Refining a nanobody against a restriction endonuclease S subunit

The target is restriction endonuclease subunit S from Bacteroidales, or possibly one domain of it. The site is a patch made largely of loops, and the binder is a 115-residue nanobody. All the structures and binding outcomes here come from computation, and none has been measured.

Target sequence: VDSIFTANEFPKVPFKEIYVRAGEGGTPATSNPEYYDNGTIPFIKIDDLQNKYIKTNKDCITELGLQKSSAWIVPANSIIYSNGATIGAISINLFPVCTKQGILGVVPKADINVEFLYYFMTSTAFTKAVERIVTEGTMRTAYLKDINHIPCPVPCSVKQDEIAKLLSTLSEKLENEVIFQMKLQKQKEFLLSQMFI

Starting nanobody: EVQLVESGGGLVQTGDSLRLSCAASGSIESFPGMAWFRQAPGKQRELVARVAIAVGPQYADFAKVRFTISRDTAKQTVYLQMSSLRPEDTAVYYCAVTDGIHYYWGQGTQVTVSS

In silico complex, binder last:
């Protein structure tokens, strides 16, 4: 029986050390059509976080809406993470977006593979750490100041790429085979557990 | 300094096909992502399809079966082949390219599908 391989554990840093910028977005005043009409900047809400990559957005905001609110542009290849109403909903934006409040943009540092980070943030290690942060009440929120303390594995770039590729292959297979969905999802959670202890 | 030239829009009948094209030019040598969006009257601009360097084409649900996005990287051109057009596809279609931070937009081309 193999013991836990502590020699296989990756170096860990606080979550605040893996990004160059992170923060919630903001909702421009919805009563002002100048912030929305003919908007050109995709505006991400919780319903847009259904897939690994953001496929659709129902709303856009204008440059004026961006200027007159707490919204900010999250660059392409960042993590979009719900820390509010549906805590843990997560996607990668392949194009620049803005988000509503309660949705974090996390811009990873250059040595952080965004797909690796995506899979770590879906892992049991990360999701349980977030659950410990969440305060009780009718609305749950995981504040960034608390998320910043979660230990994050930071293997070398080659290893991050290998892990991301492996987990992406399993995720694609899961999407393609409805019958195996539950089994493949459990296997993915097991692999994440073994890789990020 | 980034110029987008869109073409291929027009008035067609239900069931027809159209091919939109958009050529990007200017001071930026390449774009990591290219996309088509549309905006129907009274609605917000919505993604139709996109293609990024590292990831193949992605489609909105309404476009998956009937539309095909492709790109010609050498010409910095993105295409949208639209088949089996319906009146609800009536919209201004916008070409978009990104440098990873900002969007650059075409002026749009009108597609009108009569019943």
């Amino acid at each position: 029986v193999d013991s836990i391989f502590t020699a296989n554990e990756f170096p860990k840093v606080p979550f605040k050390e893996i990004y160059v910028r992170a923060g919630e977005g903001g909702t421009p005043a919805t009563s002002n059509p100048e912030y929305y009409d003919n908007g050109t900047i995709p505006f991400i809400k919780i319903d847009d976080l259904q897939n690994k990559y953001i496929k659709t957005n129902k709303d856009c905001i204008t440059e004026l809406g961006l200027q007159k609110s707490s919204a900010w542009i999250v660059p392409a290849n960042s993590i979009i993470y719900s820390n509010g109403a549906t805590i843990g909903a997560i996607s990668i934006n392949l194009f620049p977006v803005c988000t509503k409040q309660g949705i974090l943009g996390v811009v990873p540092k250059a040595d952080i593979n965004v797909e690796f980070l995506y899979y770590f943030m879906t892992s049991t290690a990360f999701t349980k750490a977030v659950e410990r942060i969440v305060t009780e009440g009718t609305m749950r929120t995981a504040y960034l100041k608390d998320i910043n303390h979660i230990p994050c594995p930071v293997p070398c770039s080659v290893k991050q790429d290998e892990i991301a590729k492996l987990l992406s292959t399993l995720s694609e297979k899961l999407e393609n085979e409805v019958i195996f969905q539950m089994k493949l999802q459990k296997q993915k959670e097991f692999l994440l557990s073994q890789m990020f202890i | 300094e980034v110029q987008l030239v869109e073409s291929g829009g027009g008035l067609v009948q239900t069931g027809d096909s159209l091919r939109l094209s958009c050529a990007a030019s200017g001071s930026i040598e390449s774009f990591p992502g290219m996309a088509w969006f549309r905006q129907a009257p009274g609605k917000q601009r919505e993604l139709v399809a996109r293609v990024a360097i590292a990831v193949g084409p992605q489609y909105a649900d309404f476009a998956k079966v009937r539309f095909t996005i492709s790109r010609d990287t050498a010409k910095q051109t993105v295409y949208l082949q639209m088949s089996s057009l319906r009146p609800e596809d009536t919209a201004v279609y916008y070409c978009a390219v990104t440098d990873g931070i900002h969007y650059y937009w075409g002026q749009g081309t009108q597609v009108t599908v009569s019943s």

Numbering runs sequentially along each chain, without an antibody scheme. In the starting model, the binder's A35 (CDR1), R50 (CDR2), T98 and Y103 (both CDR3) gather around target F95. Y103 also lies against target P42 and P96, and R50 hydrogen-bonds to the backbone of target I54. Further out, binder V55 rests on target Y53 and L94, binder G100 pairs with the backbone of target A76, and framework W105 meets target T40. Each candidate is made from the current lead, initially this design, and compared with it.

1. The first candidate is Y103S, and its predicted binding is much weaker than that of the current lead. The CDR3 tyrosine spans target P42, F95 and P96 and hydrogen-bonds to the P96 backbone. With serine, the model finds no dependable placement for the binder. Proline rings make good partners for an aromatic face, and serine presumably offers too little surface and too short a reach to stand in. The starting design stays.

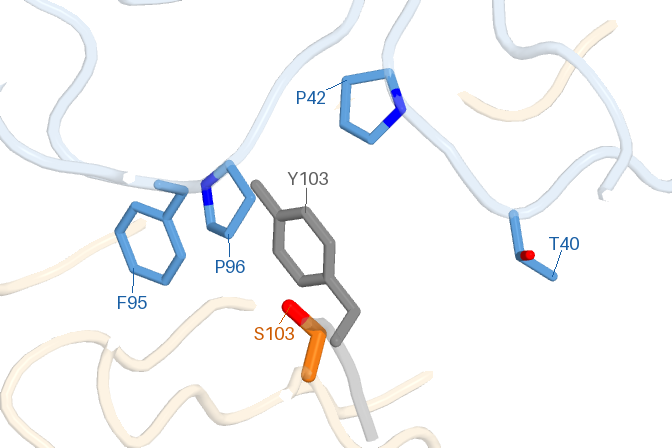
Y103S laid onto the earlier pose near target T40, P42, F95 and P96, with the old side chain gray, the new one orange and target residues blue. Here and below, any dashes link polar atoms that lie close in one sampled model; the text follows the consensus of the predictions, so the two can differ.

2. With A35L, the binder is predicted to hold the target more tightly. This CDR1 position contacts target F95 both before and after the swap. The likely difference is that leucine covers more of the phenyl ring than alanine's methyl group can, burying more nonpolar surface. A35L is carried forward in the new lead.

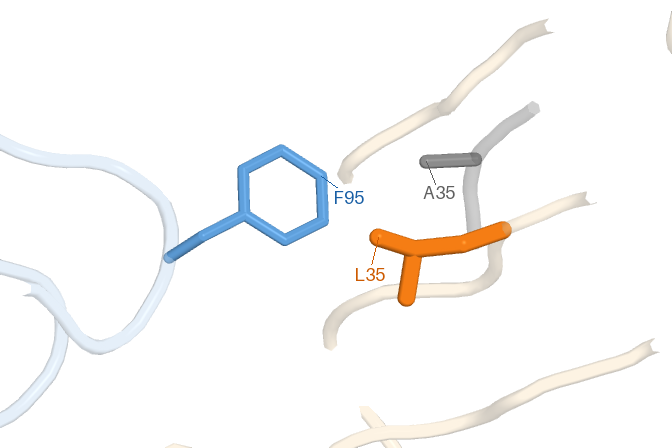
A35L beside target F95.

3. Y103S is tried again, now alongside L35, and its computed affinity comes out far behind the current lead. Here the tyrosine sits on target P42 and P96 and keeps its bond to the P96 backbone. The serine variant again has no reliable pose, so the leucine apparently cannot make up for losing the ring. Y103 stays.

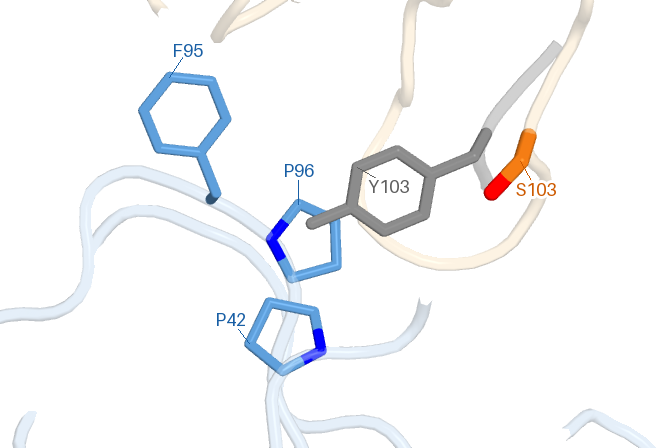
Y103S laid onto the earlier pose, with target P42, F95 and P96.

4. Relative to the current lead, T98M greatly weakens the predicted association. The CDR3 threonine nestles against target F95 and P96, whereas the methionine variant cannot be placed with confidence. Methionine would suit those neighbours chemically, so I suspect the trouble is its length in a space that fits a short, branched residue. The swap is dropped.

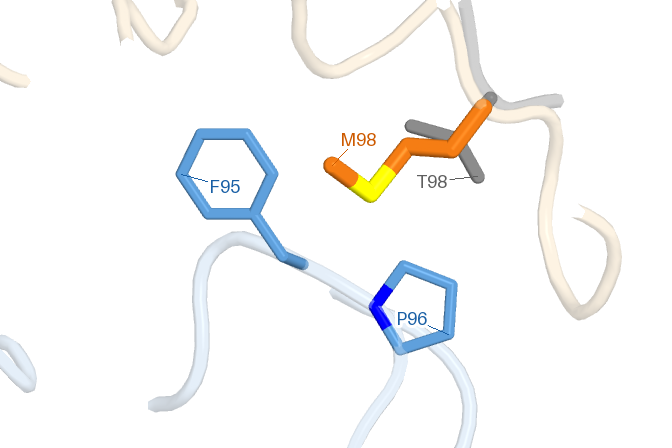
T98M beside target F95 and P96.

5. For G33W + I101M, modelled binding is far weaker than the current lead's. Binder G33 in CDR1 only grazes target F95, while I101 in CDR3 leans on target P75. The variant yields no trustworthy complex to inspect. Tryptophan in place of glycine could crowd the interface or distort the loop, but the methionine may contribute too, and the effects cannot be separated. Neither swap is kept.

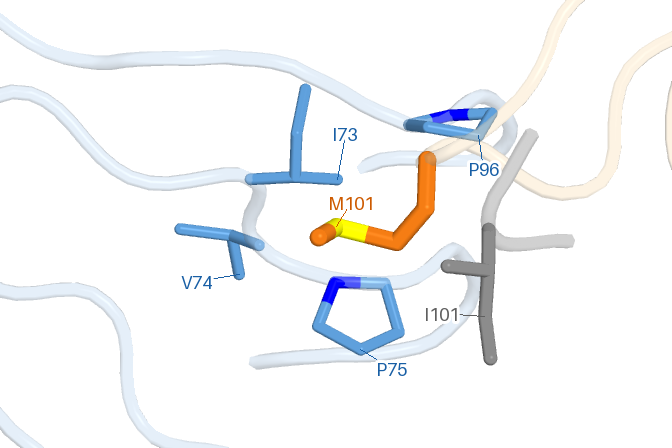
I101M laid onto the earlier pose, with target I73, V74, P75 and P96.

6. G100S + Y103W is predicted to bind much more loosely. In the lead, binder G100 makes a main-chain hydrogen bond with target A76, and Y103 lies across the prolines. The variant has no convincing pose. Tryptophan is aromatic but broader than tyrosine, and serine restricts a backbone that glycine leaves flexible, so on this evidence either could be responsible. The lead is unchanged.

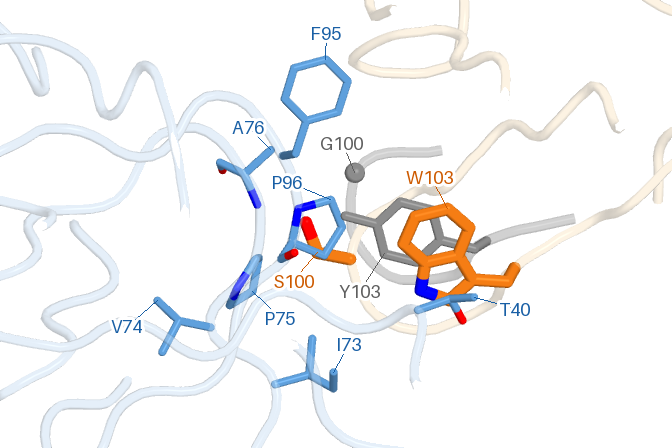
G100S + Y103W laid onto the earlier pose, with target residues including P75, A76, F95 and P96.

7. The computed affinity of V55I + I101V comes out about even with the current lead. In CDR2, isoleucine meets target Y53 and L94 just as valine does. In CDR3, the shorter valine exchanges solid contact with target P75 for glancing contact with I73, P75 and P96. These conservative swaps may each matter little, or they may offset one another. Neither is carried forward.

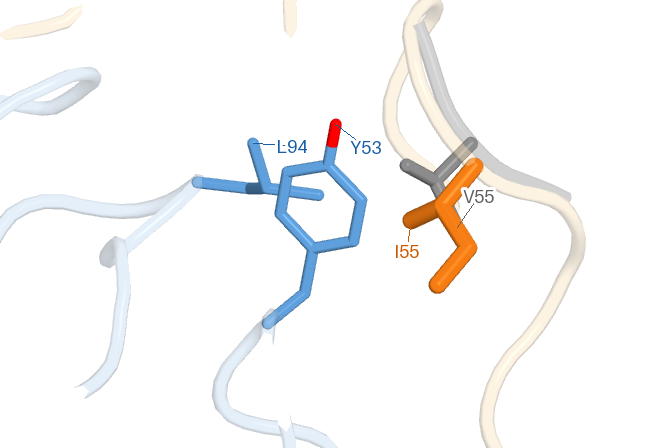
V55I beside target Y53 and L94.

8. On its own, G100S leaves the predicted association essentially unaltered. Serine keeps the main-chain bond to target A76, which needs no particular side chain. Elsewhere, binder I101 picks up target I73, while framework R45 loses touch with target T40. The lead keeps its glycine, but the result points to Y103W as the likely source of the loss in candidate 6.

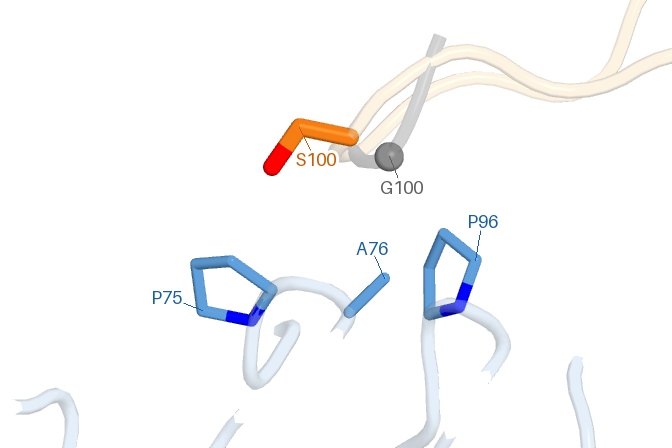
G100S near target P75, A76 and P96.

9. The next candidate is P32V, whose predicted binding is stronger than the current lead's. The CDR1 proline has no consistent contact with the target, and the valine only brushes target A76, while framework F37 comes away from target T40. Those contacts do not explain the gain. Removing proline's backbone constraint may let the loop settle better, though that is conjecture. P32V joins A35L in the lead.

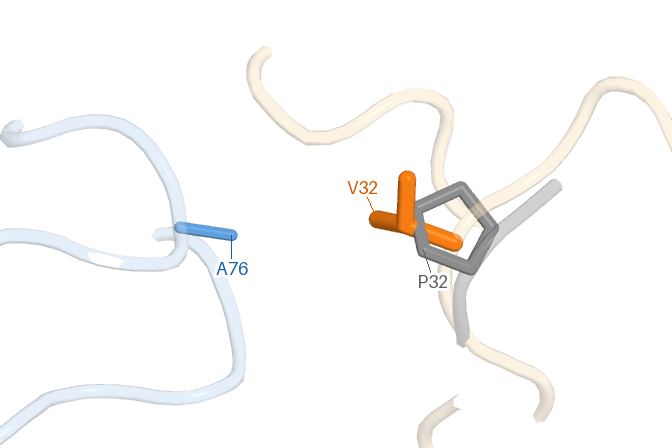
P32V near target A76.

10. With A54M, the binder is expected to hold the target about as well as the current lead does. Neither alanine nor methionine at this CDR2 position makes lasting contact, although binder F37 returns to target T40. Extra hydrophobic surface probably earns nothing without a partner to bury it against. A54 stays.

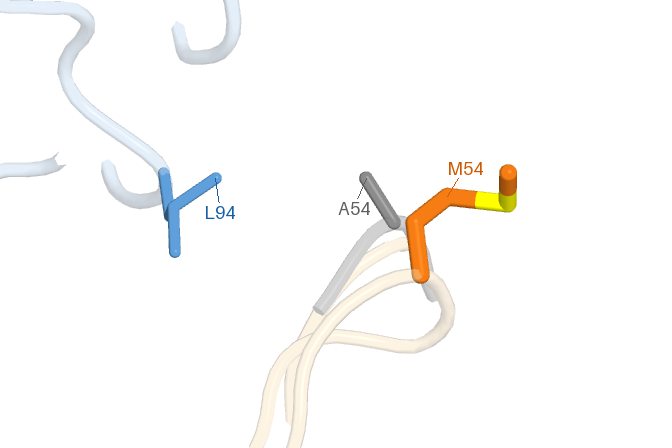
A54M near target L94.

11. Set against the current lead, L35Y falls far behind in computed affinity. Leucine sits against target F95, but with tyrosine the binder's position becomes uncertain. Since going from alanine to leucine helps, this looks like a limit on size and shape: a long, rigid ring with a polar tip probably does not fit. L35 is retained.

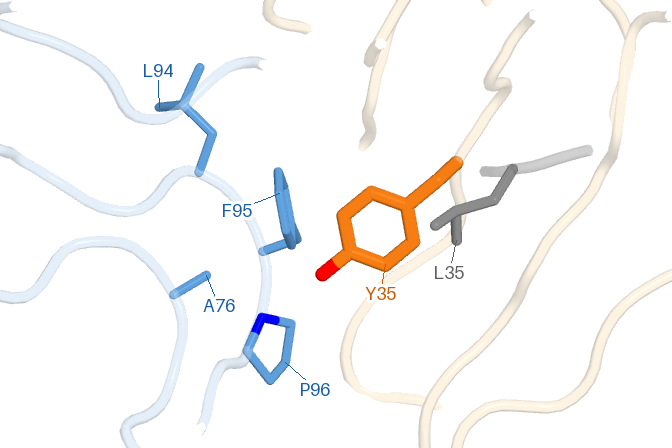
L35Y among target A76, L94, F95 and P96.

12. L35I makes no appreciable difference to the predicted association. Isoleucine preserves the contact with target F95, and binder F37 again reaches target T40. Taken with alanine and tyrosine, this suggests that position 35 wants a medium-sized aliphatic group and is relaxed about where it branches. The lead keeps leucine.

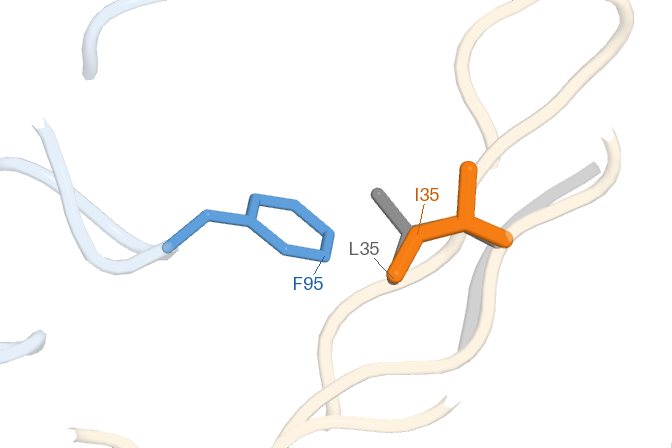
L35I beside target F95.

13. For V55A + G100R, modelled binding is stronger than that of the current lead. Alanine gives up valine's contact with target Y53 and only skims L94. Arginine keeps the main-chain pairing with target A76, adds hydrogen bonding to that residue's backbone, and lies against P75 and A76. Binder F37 also gains target T40, and I101 gains target I73. Arginine is the more plausible contributor, since its long stem can cover nonpolar surface while its tip donates to a carbonyl, but neither swap is tested alone. Both enter the lead.

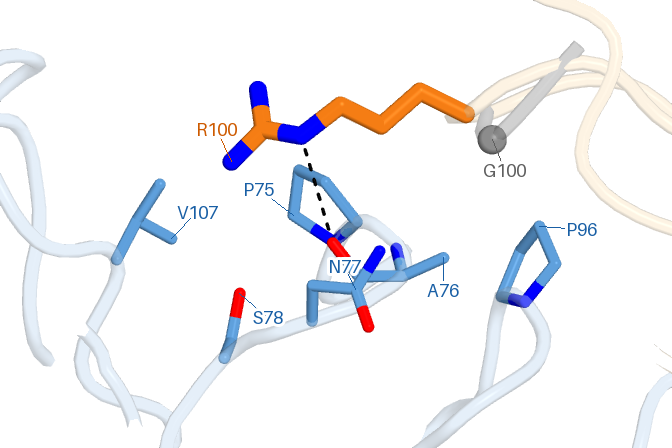
G100R with target P75, A76, N77, S78, P96 and V107.

14. Y103F is predicted to bind more loosely. The ring still rests on target P42 and P96, but the hydrogen bond to the P96 backbone disappears along with the hydroxyl. That bond therefore seems useful in this pose. The penalty is milder than with serine, consistent with the ring doing much of the work. The lead keeps tyrosine.

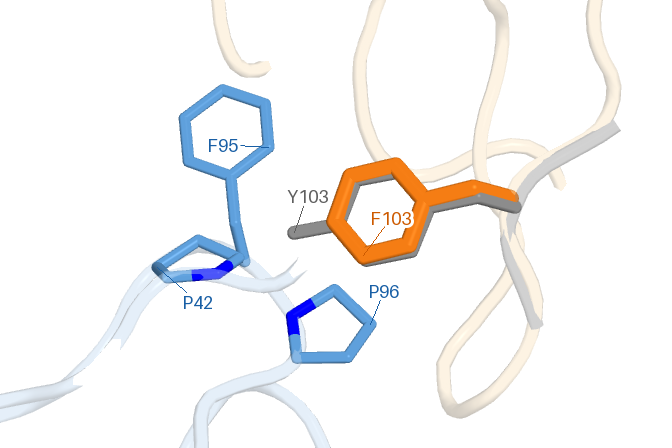
Y103F against target P42, F95 and P96.

15. The computed affinity of G33P + I101L comes out behind the current lead. Proline loses glycine's faint contact with target F95, and leucine holds target P75 but lets go of I73. The binder also shifts. Its framework F37 moves from target T40 to P42, Q44 moves from target D37 to D59, R45 forms a backbone hydrogen bond with target N57, and Q39 loses its bond to target N38. Either a stiffened CDR1 or the altered branching in CDR3 could be behind this, and both swaps are dropped.

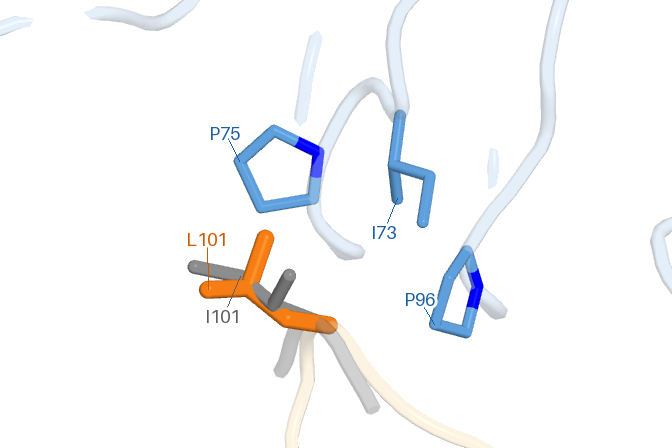
I101L beside target I73, P75 and P96.

16. Relative to the current lead, R50L + Y103F strengthens the predicted association. In the lead, binder R50 touches target F95 and hydrogen-bonds to target N57 and the K55 backbone. Leucine trades those bonds for nonpolar contact across L94 and F95. F103 lacks the bond to P96 but now covers F95 as well as P42 and P96. The binder shifts here too: F37 moves from target T40 to P42, R45 bonds through the backbone with target N57, L47 meets target K55, and Q39 and Q44 release target N38 and D37.

Because Y103F alone is unfavorable, R50L probably drives the gain, perhaps by removing a charge from beside a hydrophobic patch. Whether phenylalanine helps or hurts in the new pose remains open. Similar framework movements accompany a loss in candidate 15, so the shift alone is unlikely to be the explanation. Both swaps are kept.

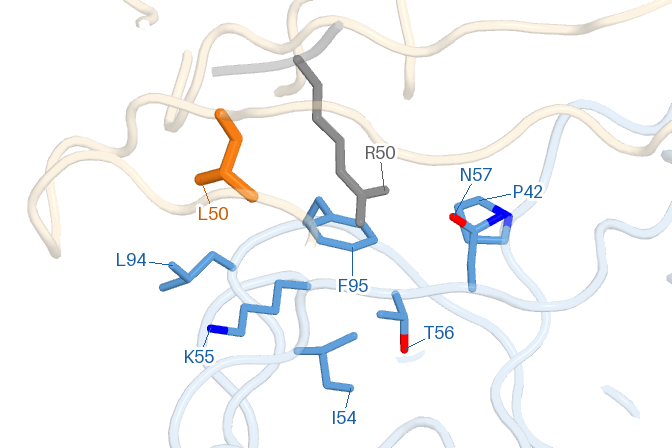
R50L with target residues including K55, N57, L94 and F95.

The best design overall carries P32V + A35L + R50L + V55A + G100R + Y103F. It is predicted to bind far better than the starting nanobody, with a confidently modelled interface.

Final nanobody: EVQLVESGGGLVQTGDSLRLSCAASGSIESFVGMLWFRQAPGKQRELVALVAIAAGPQYADFAKVRFTISRDTAKQTVYLQMSSLRPEDTAVYYCAVTDRIHFYWGQGTQVTVSS

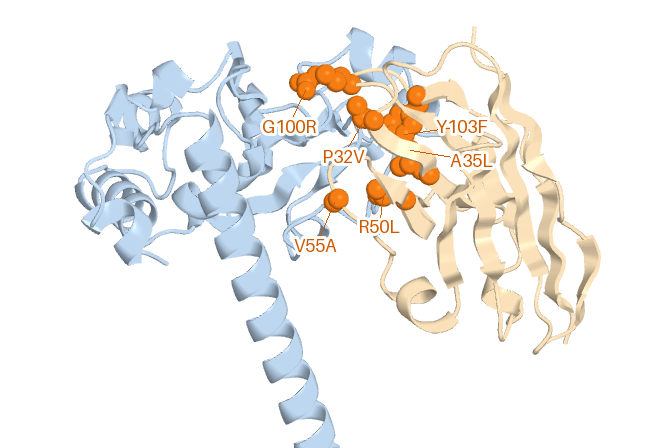
The whole final complex, with the target pale blue, the binder pale orange and side chains that differ from the start as orange spheres.

What the predictions favor against this target is close nonpolar coverage of its L94, F95, P96 and P42. On the binder, that means leucine or isoleucine at 35, a compact residue such as threonine at 98, and a six-membered aromatic ring at 103. Tyrosine is preferred there with R50, while phenylalanine works in the higher-ranked pairing with L50.

At the edge of this patch, the favored design uses binder R100 to engage target P75 and the A76 backbone, with I101 also on P75. Valine is preferred to proline at binder 32 for reasons the contacts leave unclear. Binder 55 appears accommodating, and in the final pose even alanine reaches target Y53 and L94. Framework F37, Q44, R45, L47 and W105 extend the interface, although their importance is untested, as is the possible repulsion between binder K64 and target K55.

The predictions argue against serine at binder 103 and against oversized residues around target F95 and P96: tyrosine at 35, methionine at 98 and probably tryptophan at 103. Replacing binder G33 also warrants caution, though both unfavorable attempts include a swap at 101.